# Minibinder replacements against a CipC-like protein

The target is a CipC-like antibiotic response protein from Opisthokonta.

Target sequence: MGHDQSKQAHEAIYGDQPPHESSWTHELIGGAAGFAAMKAYEDHVRSTGQQVSHPLMKEMLAGFAAAEVDKLFETKGLDFLDREEAKRQAVQQAHAIAEEKYGPGGTFNG

Starting binder sequence: QSEEEIRERKKRRSILDSFRDLIRVLRELAEKLSPEERERYLRILDRMEREAESMDRKELVAAIEKLLEIMFEIARLLNQ

Co-folded model of the target and the binder:
């Protein structure tokens, strides 16, 4: 899922009128959580002017994305879904967004 | 023995795995800090990891959020 699709997934889940939770999928959760991870990372870099190496950025995004999935599963009725699959999707989406936005081996400069 | 207890244990284990992965990343980051700051953050991470063994799911989520804050603190120090 690319940056625009992940942004839309994020807006759908975290917006004012999210779809009923029974309609959520691993891909929707993965896109939303992956974008949230990317947004949190960029907001931090933007506010502090500090960036990290590409490998470390990817590790940070993975941690953020997995943590966001855990938060969603602890606050929403998502027991019908596979939490570990949602985490895999979220990490994959965060990494895909980073590569689309910064290129292979790149990082956010601010 | 109930299936509910098994599911609850699995949920906690999943969150704990996320917590432990972040601890691993943060230790790698901390090793690059100056000796004084490295020792400070390694002590914090060691304490948090010990405390996590007795945390419930809500406490683990809060601990993860604190680890993410620490990640950005260490990243900032490394960039100086």
């Amino acid at each position: 899922m690319g940056h625009d699709q992940s942004k839309q997934a994020h807006e759908a889940i975290y917006g004012d009128q999210p779809p009923h939770e029974s309609s959520w999928t691993h891909e929707l959760i993965g896109g939303a959580a992956g974008f949230a991870a990317m947004k949190a990372y960029e907001d931090h870099v933007r506010s502090t002017g500090q960036q990290v190496s590409h490998p470390l950025m990817k590790e940070m995004l993975a941690g953020f994305a997995a943590a966001e999935v855990d938060k969603l599963f602890e606050t929403k009725g998502l027991d019908f879904l596979d939490r570990e699959e949602a985490k895999r999707q979220a990490v994959q989406q965060a990494h895909a967004i980073a590569e689309e936005k910064y290129g292979p081996g790149g990082t956010f400069n601010g | 023995q109930s299936e509910e207890e098994i599911r609850e244990r699995k949920k906690r284990r999943s969150i704990l795995d996320s917590f432990r992965d972040l601890i691993r990343v943060l230790r790698e980051l901390a090793e690059k800090l100056s000796p004084e700051e490295r020792e400070r953050y390694l002590r914090i991470l060691d304490r948090m990891e010990r405390e996590a063994e007795s945390m419930d799911r809500k406490e683990l989520v809060a601990a993860i959020e604190k680890l993410l804050e620490i990640m950005f603190e260490i990243a900032r120090l490394l960039n100086q």

Every structure and outcome here is a computed view of the interface, not a laboratory measurement.

## Central contacts and helix edges

Problem. Binder Leu22, in helix 1, rests on target Gly63. What would you anticipate for predicted binding with L22V?

Solution. A decline, so the starting design remains the baseline. Valine cannot be placed reliably, but it may be too short to reach the backbone that glycine leaves exposed.

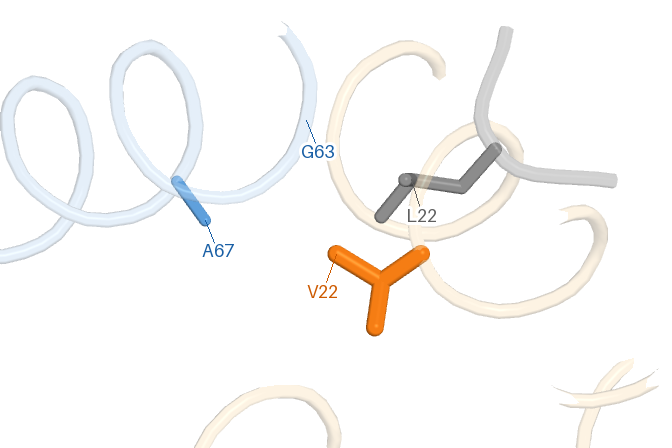
L22V near target Gly63 and Ala67, with the old side chain gray, the new one orange and target residues blue. These views use one predicted model apiece and draw its polar contacts as dashes; the description keeps to bonds found in a majority of the models.

Problem. Binder Leu68, in helix 3, lies against target Phe64. Could L68A weaken the modelled interaction?

Solution. Unlikely; it stays similar, and leucine is kept. Its bulk may be dispensable, though the modelled arrangement is uncertain.

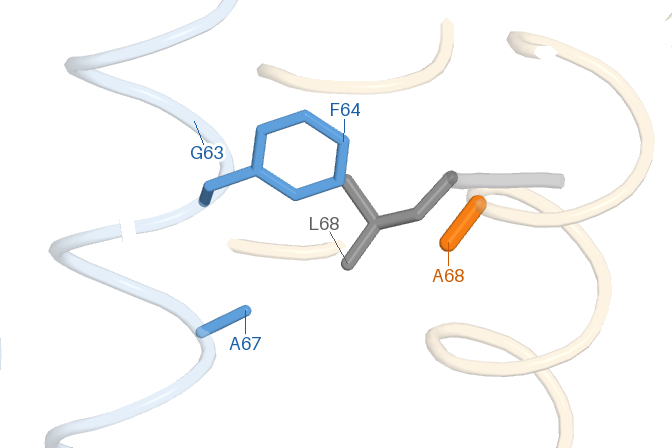
L68A near target Gly63, Phe64 and Ala67.

Problem. Binder Val25 touches target Glu59, while binder Asn79, ending helix 3, grazes target Gly49, Gln50 and Gln51. Would V25N/N79Q leave predicted binding unaffected?

Solution. No, it drops, with no dependable structure. Losing a nonpolar contact at position 25 could be responsible, but the replacements cannot be separated.

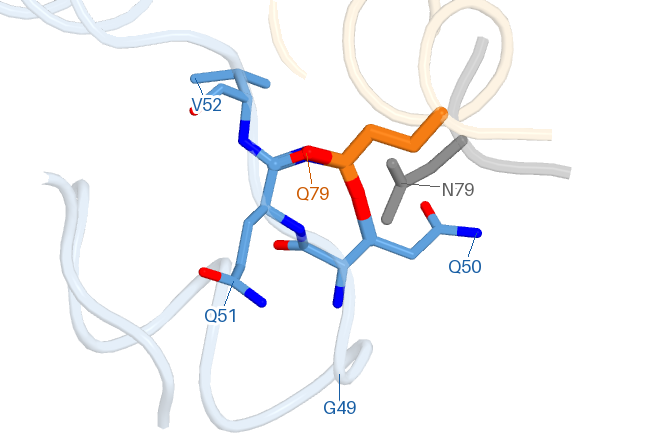
N79Q beside target Gly49, Gln50, Gln51 and Val52.

Problem. Binder Lys11 forms a salt bridge with target Asp79, and binder Leu68 meets target Phe64. Which way does K11R/L68F shift predicted affinity?

Solution. Downward, and the new contacts are uncertain. Arginine preserves the charge, but either larger side chain might fit poorly.

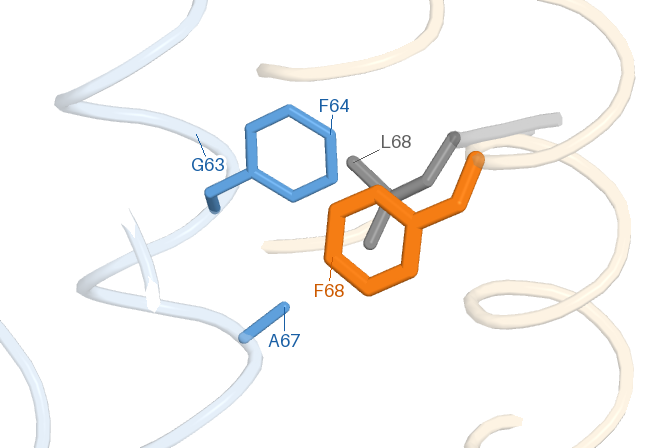
L68F near target Gly63, Phe64 and Ala67.

Problem. Binder Ser14 hydrogen-bonds to target Glu84 and Lys87. Does S14Y improve modelled recognition?

Solution. No, it worsens. No reliable arrangement emerges, but tyrosine probably holds its hydroxyl too far out to replace serine's close bonds.

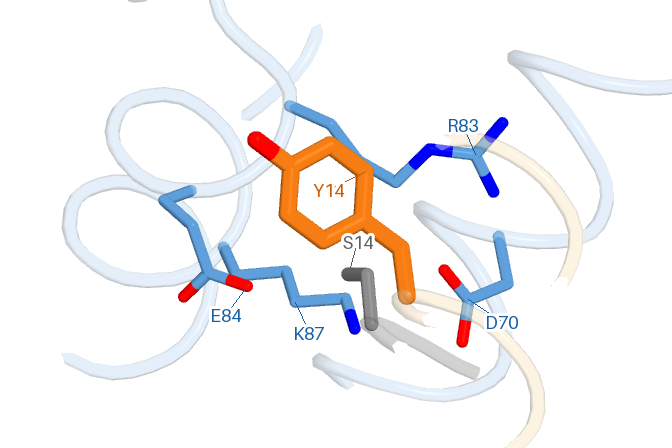
S14Y among target Asp70, Arg83, Glu84 and Lys87.

Problem. Binder Leu22 still covers target Gly63. What would you expect from L22F?

Solution. Predicted binding declines, and the ring's position is unresolved. Since smaller valine also fares worse, this spot seems to suit leucine's size and shape.

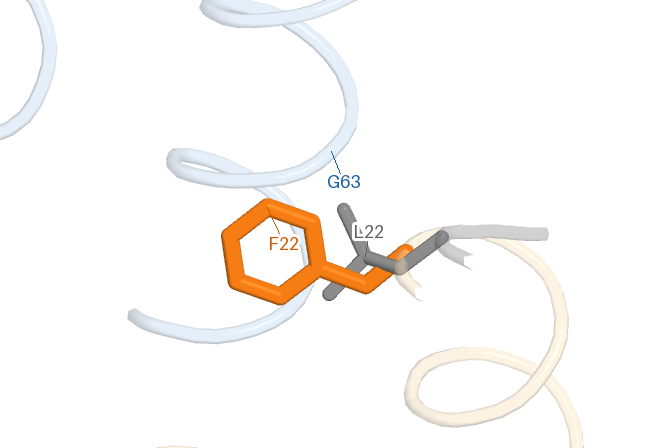
L22F opposite target Gly63.

## Charged positions and their neighbours

Problem. Binder Glu28 sits near target Glu59, another negative residue, and binder Arg76 leans on target Gln50. Could E28K/R76D weaken the modelled interaction?

Solution. Unlikely; it should strengthen it, and this design becomes the baseline. Lys28 lies along target Glu59 and forms a salt bridge with it. Asp76 only brushes target His44 and Thr48, and binder Val61 leaves target Lys71. Turning repulsion into attraction is a plausible explanation, though neither replacement is tried alone.

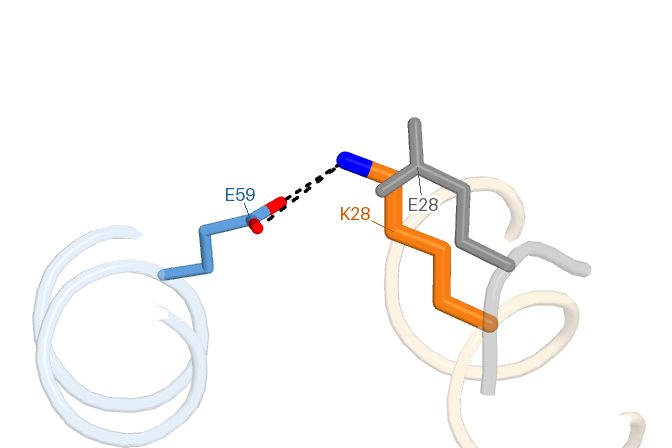
E28K beside target Glu59.

Problem. Binder Met71 nestles against target Met60 and Phe64, and binder Asp76 skims target His44 and Thr48. Would M71L/D76V leave predicted binding unaffected?

Solution. No, it drops, without a trustworthy structure. Branched leucine may fit less well than flexible methionine, or valine may suit the polar edge poorly.

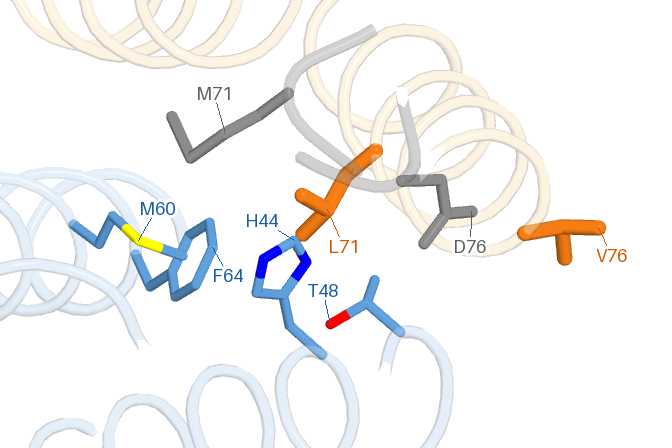
M71L/D76V with target His44, Thr48, Met60 and Phe64.

Problem. Binder Arg57, in helix 3, presses against target Glu74 in a salt bridge, though target Arg83 is nearby. Which way does R57H move predicted affinity?

Solution. Sharply downward. The geometry is uncertain, but histidine is shorter and mostly neutral, so it probably cannot sustain the bridge.

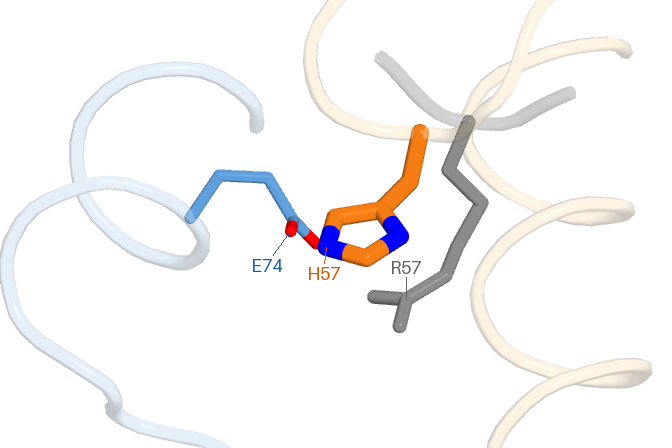
R57H near target Glu74.

Problem. In this baseline, binder Val25 contacts target Glu59 and Met60, while binder Asn79 touches target Thr48 and Gln50, hydrogen-bonding to the former. Does V25A/N79Y improve modelled recognition?

Solution. No, it worsens greatly, with no credible placement. Alanine may leave a gap, tyrosine may crowd the target's loop, or both.

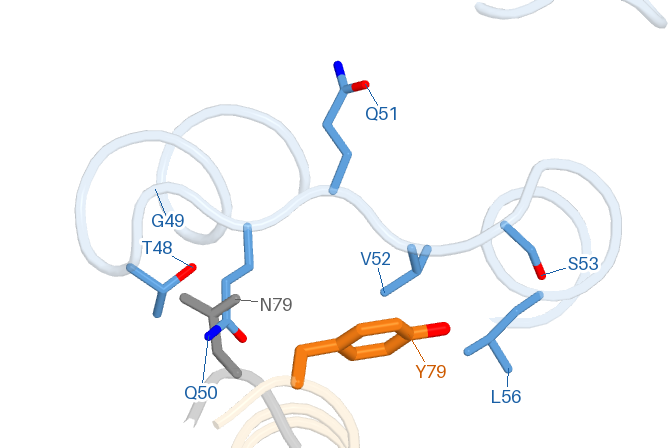
N79Y near target Thr48 through Ser53 and Leu56.

## Along helix 3

Problem. Binder Leu68 still rests on target Phe64. What would you anticipate for predicted binding with L68K?

Solution. A large improvement, giving a new baseline. Lys68 keeps the contact with target Phe64, presumably through its hydrocarbon stem. Yet it approaches the positive target Lys71, and binder Ala75 loses touch with target His44, so the contacts do not explain the gain.

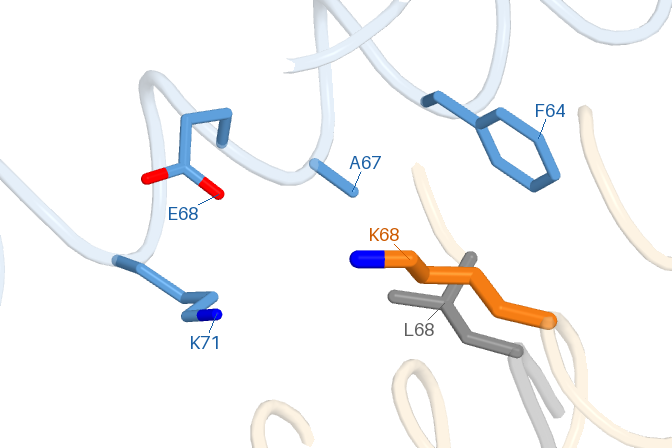
L68K among target Phe64, Ala67, Glu68 and Lys71.

Problem. Binder Ala75 scarcely reaches target Val52 and Met60. Could A75I weaken the modelled interaction?

Solution. Unlikely; it should strengthen it, and Ile75 joins the baseline. It settles against target Gln50 and Val52, and binder Asn79 gains a hydrogen bond to that glutamine. The larger nonpolar side chain probably fills space alanine leaves empty.

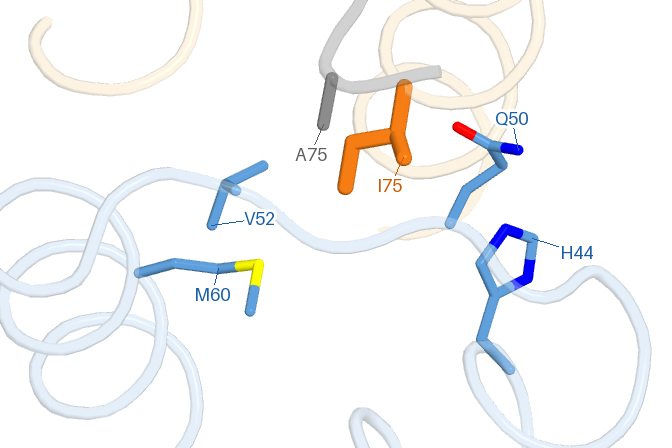
A75I among target His44, Gln50, Val52 and Met60.

Problem. Binder Asn79 now touches and hydrogen-bonds to target Gln50. Would N79H leave predicted binding unaffected?

Solution. Yes, essentially, and asparagine stays. Histidine still touches target Gln50 but bonds to the backbone of target Gln51, apparently an even trade.

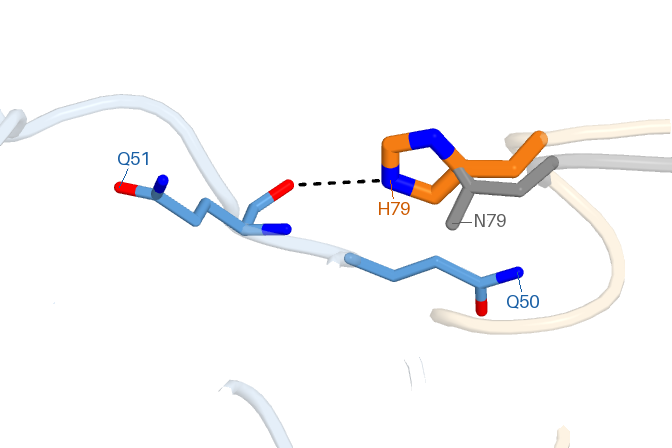
N79H beside target Gln50 and Gln51.

## Across both contacting helices

Problem. Binder Asp21, in helix 1, has no consistent target partner. Which way does D21Q shift predicted affinity?

Solution. Neither way, so the baseline stands. Longer glutamine reaches target Gly63, but that touch seems to add little.

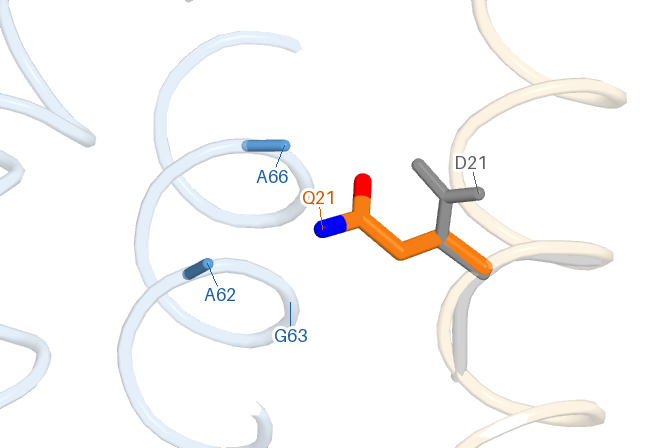
D21Q near target Ala62, Gly63 and Ala66.

Problem. Binder Asp76 now hydrogen-bonds to target His44, as binder Asn79 does to target Gln50. Does D76Q/N79D improve modelled recognition?

Solution. No, it worsens. Gln76 only grazes target His44, and Asp79 touches target Gln50 without bonding. Binder Ile75 gains target His44, but binder Leu22 and Phe72 lose contact with target Phe64 and Tyr41, respectively. The lost bonds and looser packing may both contribute.

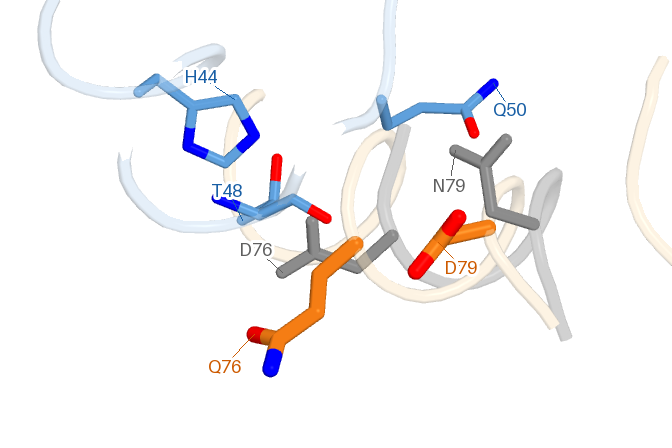
D76Q/N79D near target His44, Thr48 and Gln50.

Problem. Binder Ile15 lies against target Asp70 and Glu74, and binder Lys68 against target Phe64. What would you expect from I15V/K68Y?

Solution. Predicted binding declines. Val15 retains both partners. Tyr68 spreads across target Phe64, Ala67 and Lys71 and hydrogen-bonds to target Glu68 and the nearby backbone. Binder Ser14, Ser18 and Ile64 also gain contacts, while binder Leu22 loses target Phe64. This richer network does not account for the decline, and neither replacement is isolated.

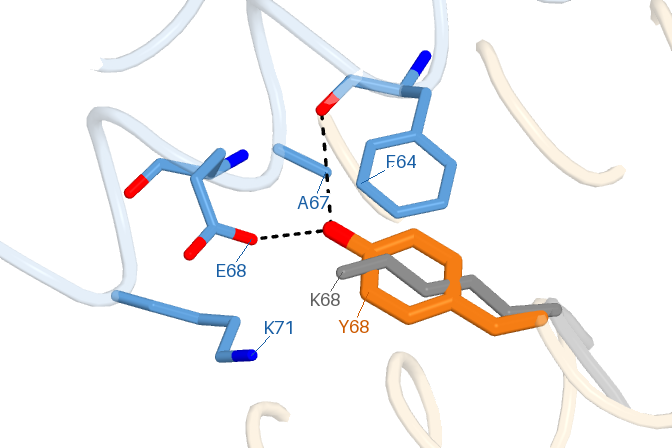
K68Y among target Phe64, Ala67, Glu68 and Lys71.

Problem. Binder Glu8, early in helix 1, makes no lasting target contact. Could E8N weaken the modelled interaction?

Solution. Unlikely; it stays similar and is not carried forward. Binder Lys11 picks up target Arg83, but Asn8 remains out of contact, probably explaining its small effect.

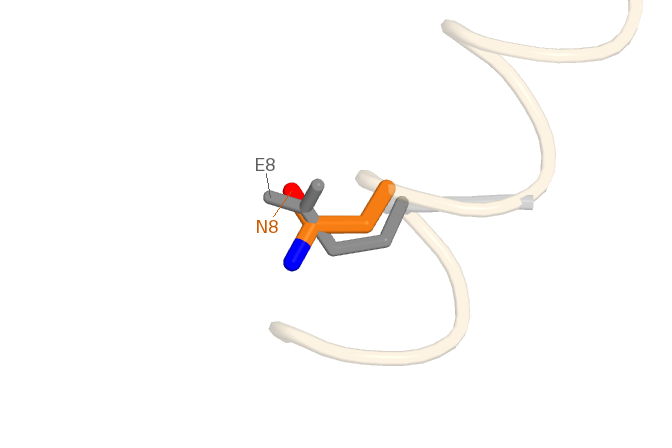
E8N, with no target residue close enough to draw.

## What the target wants

The best design carries E28K/L68K/A75I/R76D. It has a confidently modelled interface and is predicted to bind far better than the starting design.

Final binder sequence: QSEEEIRERKKRRSILDSFRDLIRVLRKLAEKLSPEERERYLRILDRMEREAESMDRKELVAAIEKLKEIMFEIIDLLNQ

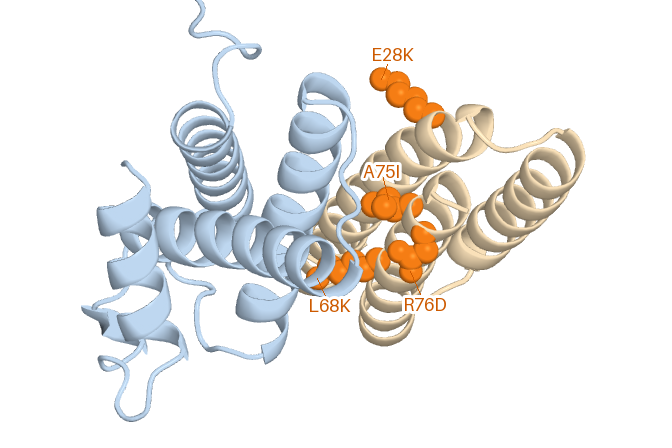
The final complex, with the target pale blue, the binder pale orange and the replaced side chains as orange spheres.

The predictions favor a nonpolar centre with well-matched side chains: binder Leu22 on target Gly63 and Phe64, and binder Ile75 on target Gln50 and Val52. Binder Val25, Met71 and Phe72 complete this surface, though none is varied alone. At binder position 68, lysine is strongly preferred to leucine, for unclear reasons.

Around that centre, they favor positive side chains facing target acids: binder Arg57 at target Glu74 and, less certainly, binder Lys28 at target Glu59 and binder Lys11 at target Asp79. Compact polar residues suit the edges, with binder Ser14 bonding to target Glu84 and Lys87, binder Asp76 to target His44, and binder Asn79 to target Gln50, where histidine serves about as well.

In the binder, the predictions argue against valine or phenylalanine at 22, tyrosine at 14 and especially histidine at 57. Aromatic rings at 68 and smaller or polar residues at 25 are also suspect, although they appear only in paired replacements.